Researcher: The target is an ESAT-6-like protein from Gryllotalpicola.

Target sequence: MTTFQVDSTAVLDATRSAQATLEQLRGDAAHLTATLTALQGSWSGQAASAFQQVLAGWTATQRTIETQMGQLQQVLTSAAQQYQESELRNYQMFAAGL

Starting minibinder: DDDKKIDKQLKKAIKILKKIKKQLKKIYKKFKKVLGGSGFSKKEQKYYLNLVKQIIILVDNIFKEFKKVIKLRKEEKKAKKKAKKQ

Predicted structure:
Amino acid sequence: MTTFQVDSTAVLDATRSAQATLEQLRGDAAHLTATLTALQGSWSGQAASAFQQVLAGWTATQRTIETQMGQLQQVLTSAAQQYQESELRNYQMFAAGL
Amino acid sequence: DDDKKIDKQLKKAIKILKKIKKQLKKIYKKFKKVLGGSGFSKKEQKYYLNLVKQIIILVDNIFKEFKKVIKLRKEEKKAKKKAKKQ
């Protein structure tokens, strides 16, 4: 039990990888917003009118990304802290001969 | 010309959205691993994974709207080409 190594290295690696992917997502989301904004006003007609639904849908989606990715980021931080605290407690019990 | 510039930017936007969907799928898989190994309840794991699923659904709906835009663009370009020949 105190010698059981939780896969803390694998979980911490997955946590860091997930954080990096979230940061990449935020960058790509900003890039998409800029691309769609540049398209708005460049054209007219029925396709340009239909494009307004793309823009509206993306605007709502970007707000959802910002909110929910923030919640997911906090979960990743909590998971990493929980694993490190568990490892410390297990090591302290082992060192005390429990 | 203007038509080529618009089509290039639409194509660029679609490629970025495809990249975003791939990133969301990667986030889903990585979160499933982290949450499964972190002592979260099954209900908590389902809640956080559903946050990612909700965004994927929104992205898929945007792809559907892009398909409508592309179809209308093709029809408008056909009408312009026909009008120029007359």

Every structure and binding outcome here comes from computation, not measurement.

What does Phe40Tyr do, in the loop between the binder's helices?

Modeller: Predicted affinity increases, so this becomes the template. Phenylalanine lies against target Val75 and Ala79, while tyrosine keeps only Val75. Binder Val34 gains target Thr15, but binder Gln54 loses its hydrogen bond to target Gln68. These shifts don't clearly explain the gain.

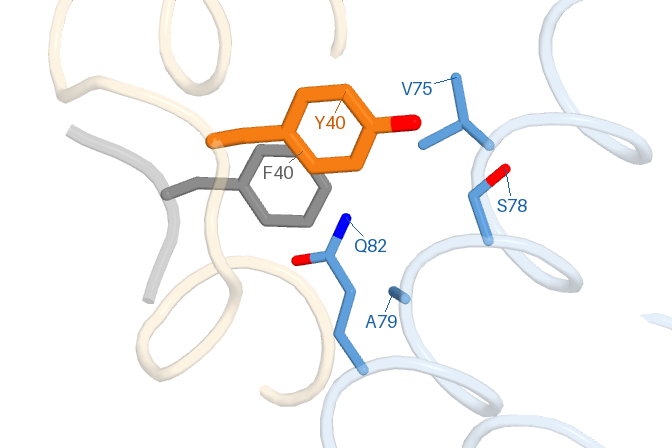
Phe40Tyr near target Val75 and Ala79, with the old side chain gray, the new one orange and target residues blue. Here and below, any dashes link polar atoms that lie close in one sampled model; the text follows the consensus of the predictions, so the two can differ.

Researcher: What about Ala13Ser/Lys26Thr/Gly37Leu, in the first helix?

Modeller: Together they are predicted to be harmful, and the template stays. Ser13, like alanine, only grazes the target, while Thr26 settles against target Thr21. Leu37 reaches target Val11 but lacks glycine's backbone hydrogen bond to target Tyr83. That loss may matter, as may a hydroxyl facing target leucines at position 13, but neither is isolated.

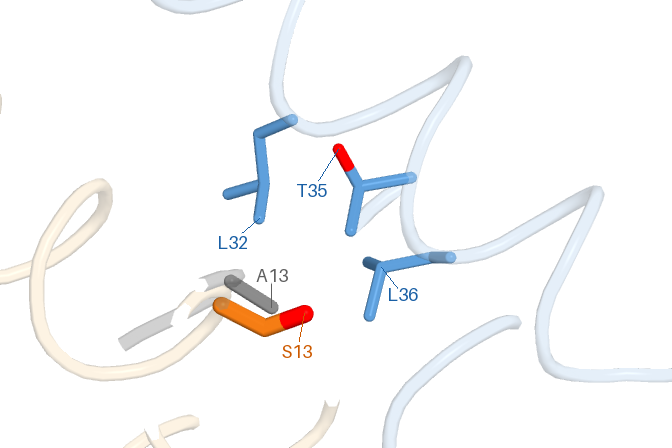
Ala13Ser beside target Leu32, Thr35 and Leu36.

Researcher: And Lys19Phe alone, in the same helix?

Modeller: It is predicted to be severely damaging and is dropped. Lysine forms a salt bridge with target Asp28. Phenylalanine still touches that aspartate but cannot pair with its charge. In this template, exchanging the bridge for a hydrophobic ring beside a carboxylate probably explains the cost.

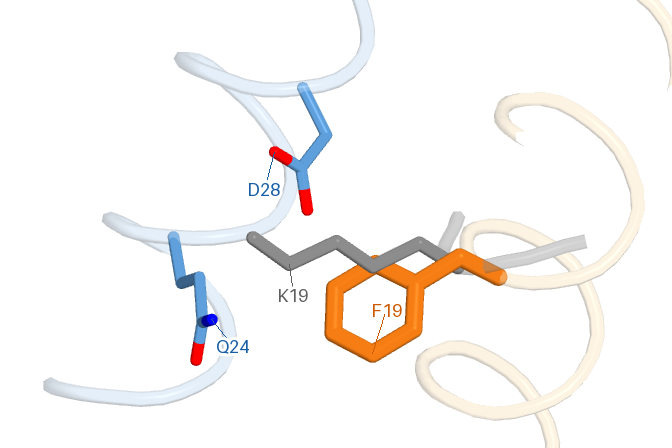
Lys19Phe near target Gln24 and Asp28.

Researcher: How does Phe31Leu/Gly36Ser/Tyr40Phe fare, around the end of that helix?

Modeller: Predicted affinity decreases sharply, so the template stands. Phe31 covers target Leu72, Val75 and Leu76, whereas leucine reaches only Leu76. Position 36 has no stable contact either way, and position 40 keeps target Val75. Undoing the earlier loop mutation may contribute, but the blame cannot be divided.

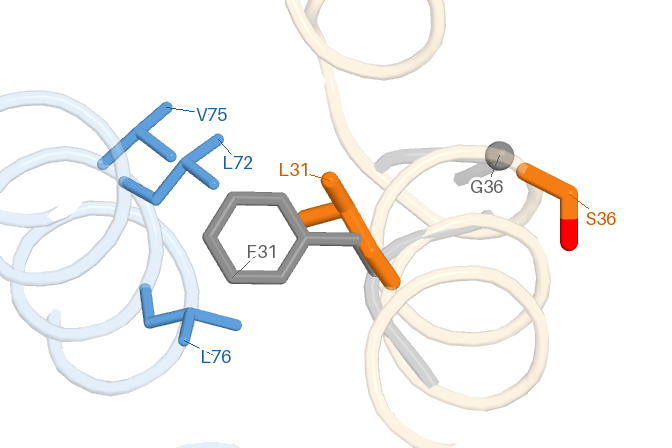
Phe31Leu and Gly36Ser, with target Leu72, Val75 and Leu76.

Researcher: What happens with Leu10Met/Lys19Asn/Ile27Asn, spread along the first helix?

Modeller: The design is predicted to bind far worse and is discarded. Its placement on the target is too uncertain to describe new contacts. In the template, Leu10 meets target Leu39, Trp43 and Phe51, Lys19 pairs with target Asp28, and Ile27 meets target Thr21, Leu22 and Leu25. Polar asparagine plausibly suits those last leucines poorly, though any of the mutations could contribute.

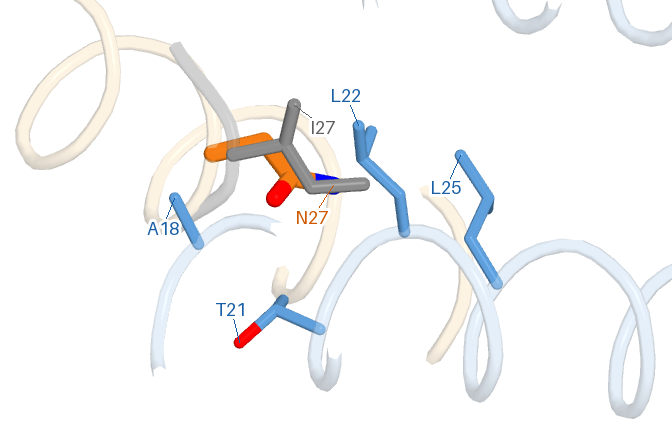
Ile27Asn with target Thr21, Leu22 and Leu25.

Researcher: And Gln23His, midway along that helix?

Modeller: This is predicted to be advantageous and is carried forward. Histidine keeps glutamine's contacts with target Thr21 and Gln24 and its hydrogen bond to Asp28, while adding Leu25. The ring seems to offer more packing surface without sacrificing polarity. Binder Tyr47 also gains a hydrogen bond to target Gln71.

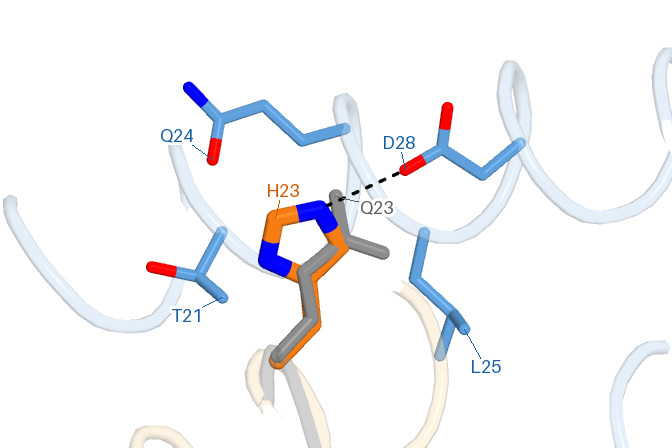
Gln23His among target Thr21, Gln24, Leu25 and Asp28.

Researcher: What about Phe31Ala/Ser38Ala/Leu51Phe, involving both helices?

Modeller: The combination is computed to be favorable and becomes the template. Ala31 retains only target Leu76, Ala38 rests on target Ala79, and binder Phe51 keeps leucine's partners, target Gln68 and Gln71. Binder Leu35 now reaches target Val75 and Leu76, and binder Val52 trades target Leu72 for Met69, though Tyr47's hydrogen bond disappears. The region appears to repack, so the ring at 31 is dispensable here, but no single mutation earns the credit.

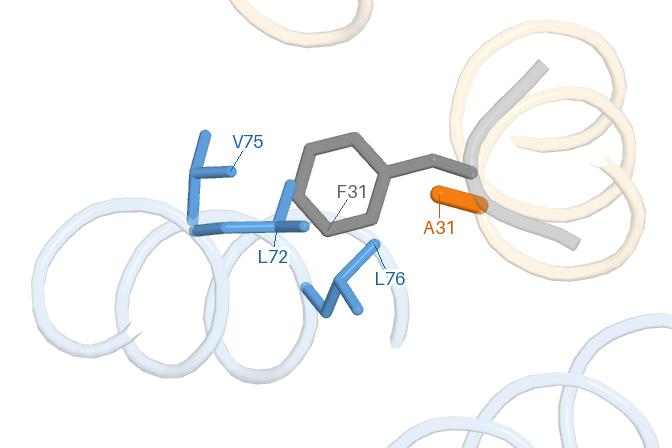
Phe31Ala facing target Leu72, Val75 and Leu76.

Researcher: What does Leu72Ala do, in the binder's second helix?

Modeller: It is predicted to be tolerated, with no gain, so the template stays. Alanine still meets target Gln46 and Ala47, suggesting that leucine's bulk adds little there.

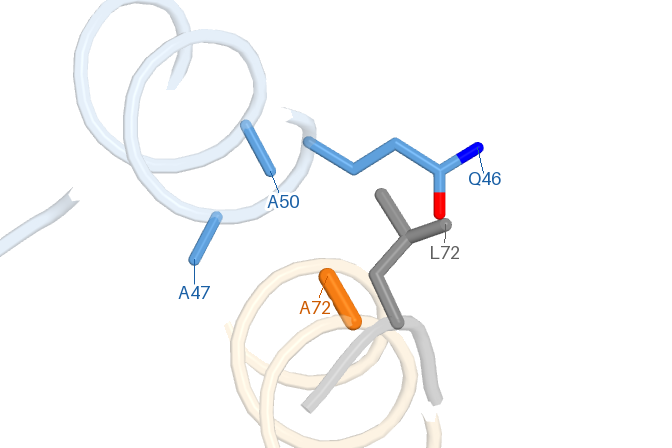
Leu72Ala near target Gln46, Ala47 and Ala50.

Researcher: And Phe51Met/Glu65Asp/Phe66Met, in that helix too?

Modeller: Predicted affinity holds steady, and they are not kept. Met51 preserves the contacts with target Gln68 and Gln71. The shorter Asp65 pulls back from target Gln53 and Val54, while Met66 keeps Val54 but loses target Leu36. Flexible methionine seems an adequate substitute for either ring in this combination.

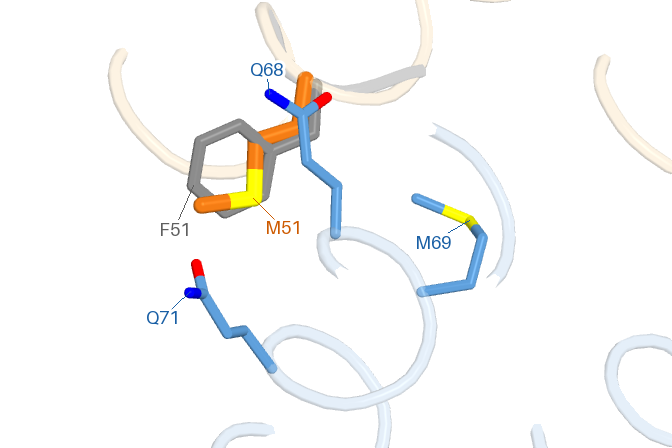
Phe51Met beside target Gln68, Met69 and Gln71.

Researcher: How about Arg73Val, further along?

Modeller: It is predicted to be harmless but no better, leaving the template unchanged. Valine keeps target Trp43 and loses Ala47. Arginine probably contributes through its hydrocarbon portion more than its charge.

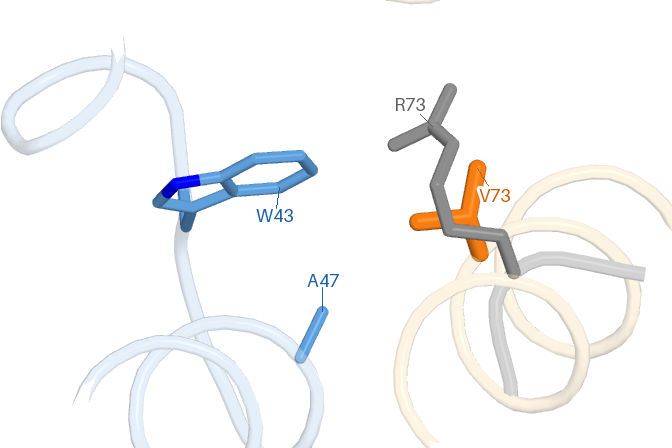
Arg73Val with target Trp43 and Ala47.

Researcher: What comes of Ala13Met, in the first helix?

Modeller: Predicted binding is about the same, so alanine stays. Where alanine only skims target Leu32, Thr35 and Leu36, methionine engages them and reaches target Leu39 and Phe51. However, binder Gln9 and Lys12 lose contacts, which may cancel the benefit of filling that hydrophobic space.

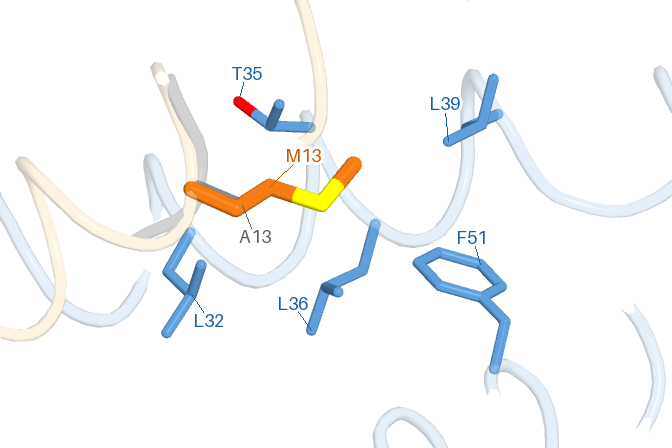
Ala13Met among target Leu32, Thr35, Leu36, Leu39 and Phe51.

Researcher: And Lys30Tyr, later in that helix?

Modeller: This is computed to be neutral and is set aside. Tyrosine retains target Ser17 and Ala18 but loses Ala14. These small, uncharged residues apparently favor neither a positive charge nor a ring.

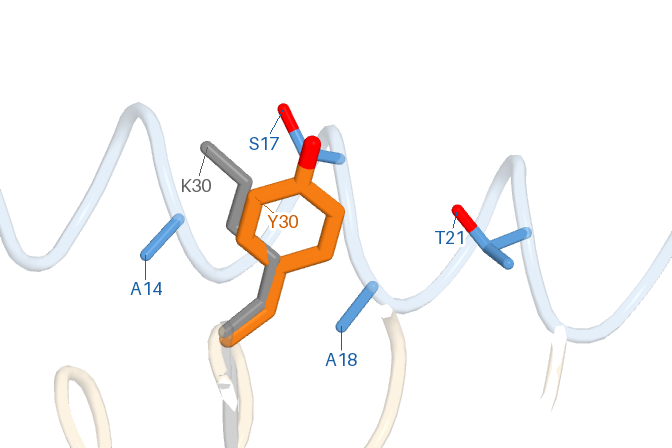
Lys30Tyr near target Ala14, Ser17 and Ala18.

Researcher: What about Lys19Asn/Lys30Val/Leu72Phe, across both helices?

Modeller: They are predicted to be tolerated, without displacing the template. Val30 keeps lysine's partners, and Phe72 adds target Ala50. In this template Lys19 only brushes target Asp28, as does asparagine. With the salt bridge already absent, there is presumably little to lose.

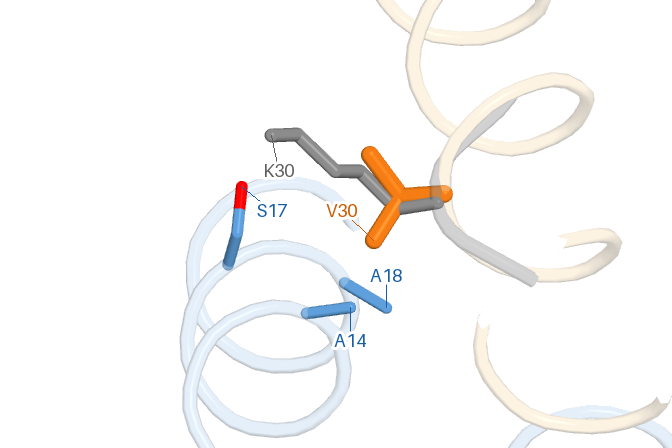
Lys30Val beside target Ala14, Ser17 and Ala18.

Researcher: And Ile16Gln/His23Leu/Arg73Phe, again in both helices?

Modeller: Predicted affinity is essentially level, so none is adopted. Gln16 keeps target Leu32 and exchanges Asp28 and His31 for a hydrogen bond to Thr35. Leu23 preserves histidine's packing without the bond to target Asp28, and Phe73 keeps target Trp43 and Ala47. Binder Lys30 gains hydrogen bonds to target Ser17 and Thr21, so gains may offset losses.

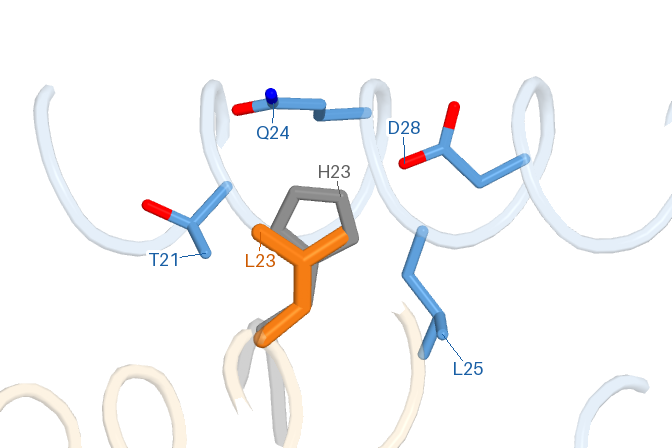
His23Leu among target Thr21, Gln24, Leu25 and Asp28.

Researcher: What does Glu76Gly do, late in the second helix?

Modeller: The mutation is predicted to be harmless, though it brings no advantage and is not kept. Glutamate hydrogen-bonds to the backbone of target Gln46 and Ala47, while glycine makes no lasting contact. Water may compete for such peripheral bonds, making them worth little.

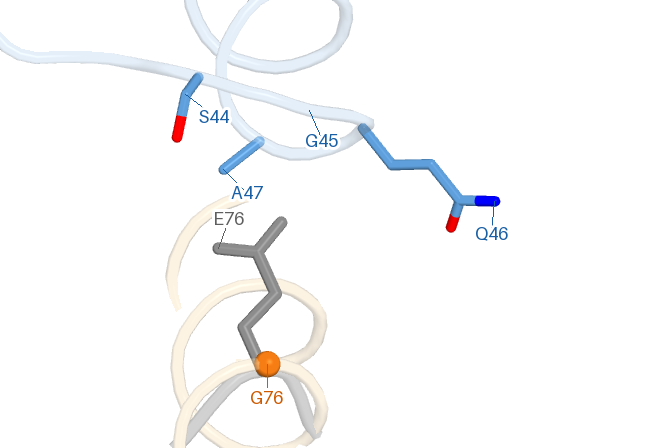
Glu76Gly near target Gly45, Gln46 and Ala47.

Researcher: How does Ile6Tyr fare, near the binder's N-terminus?

Modeller: It is predicted to bind about as well, and isoleucine remains. Both side chains lie against target Leu39 and Trp43. Binder Leu10 loses target Leu39 and Phe51, but that also happens with several distant mutations, so the ring need not be responsible.

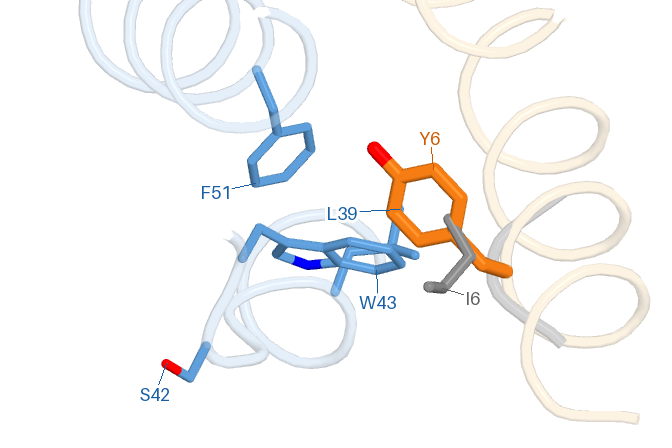
Ile6Tyr beside target Leu39 and Trp43.

Researcher: And Leu17Ile/Lys33Gln/Tyr40Lys, in the first helix and loop?

Modeller: The set is computed to be neutral, so the template stands. Ile17 keeps target Leu32 but loses Trp58, and Gln33 keeps target Ala14 but loses Ala10. Lys40 stays on target Ala79 and gives up Val75 while hydrogen-bonding to Gln82, which may compensate for the thinner packing.

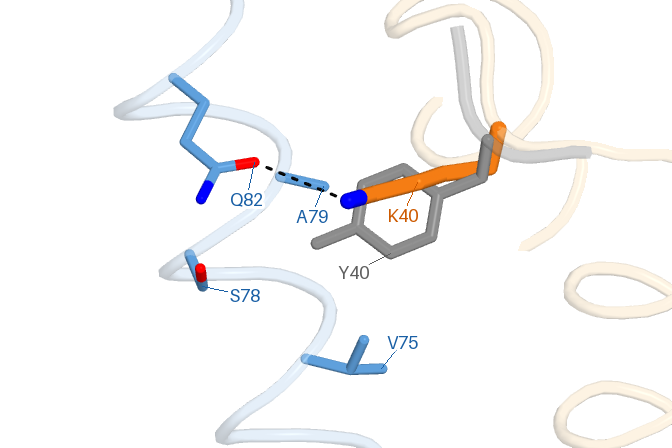
Tyr40Lys near target Val75, Ala79 and Gln82.

Researcher: Which design is best overall?

Modeller: The template from round seven, carrying Gln23His/Phe31Ala/Ser38Ala/Phe40Tyr/Leu51Phe. It is predicted to bind far better than the start, with a confidently modelled interface.

Its sequence: DDDKKIDKQLKKAIKILKKIKKHLKKIYKKAKKVLGGAGYSKKEQKYYLNFVKQIIILVDNIFKEFKKVIKLRKEEKKAKKKAKKQ

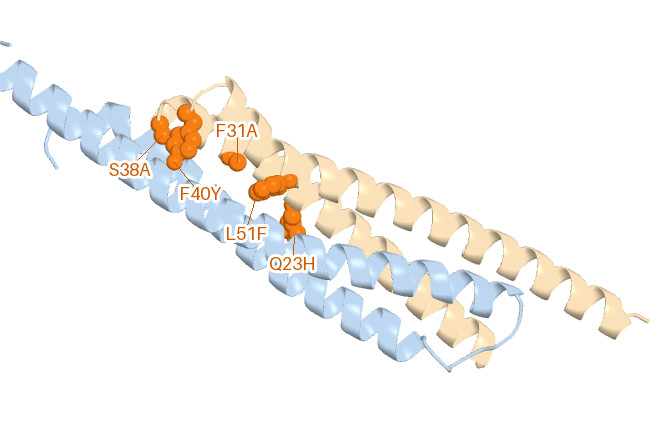
The final complex, with the target pale blue, the binder pale orange and the side chains that differ from the start as orange spheres.

Researcher: What does this target want from a binder?

Modeller: The predictions favor a long hydrophobic face spanning both binder helices. Binder Leu10 and Val69 cover the area around target Trp43 and Phe51, Leu17, Ile20 and Ile62 meet target Trp58, and Ile27 meets target Leu22 and Leu25. Several of these are never varied, so their importance is inferred from contacts.

They also favor histidine over glutamine at binder position 23, facing target Leu25 and Asp28, and tyrosine over phenylalanine at 40, by target Val75. Small side chains at 31 and 38 do well together with phenylalanine at 51, with binder Leu35 covering target Val75 and Leu76. Binder positions 6, 30, 72, 73 and 76 accept quite different side chains, and extra bulk at 13 brings no predicted gain.

The predictions argue against an aromatic replacement for Lys19 while it bridges to target Asp28 and, more tentatively, against polar residues at binder positions 13 and 27, where they would face the target's leucines.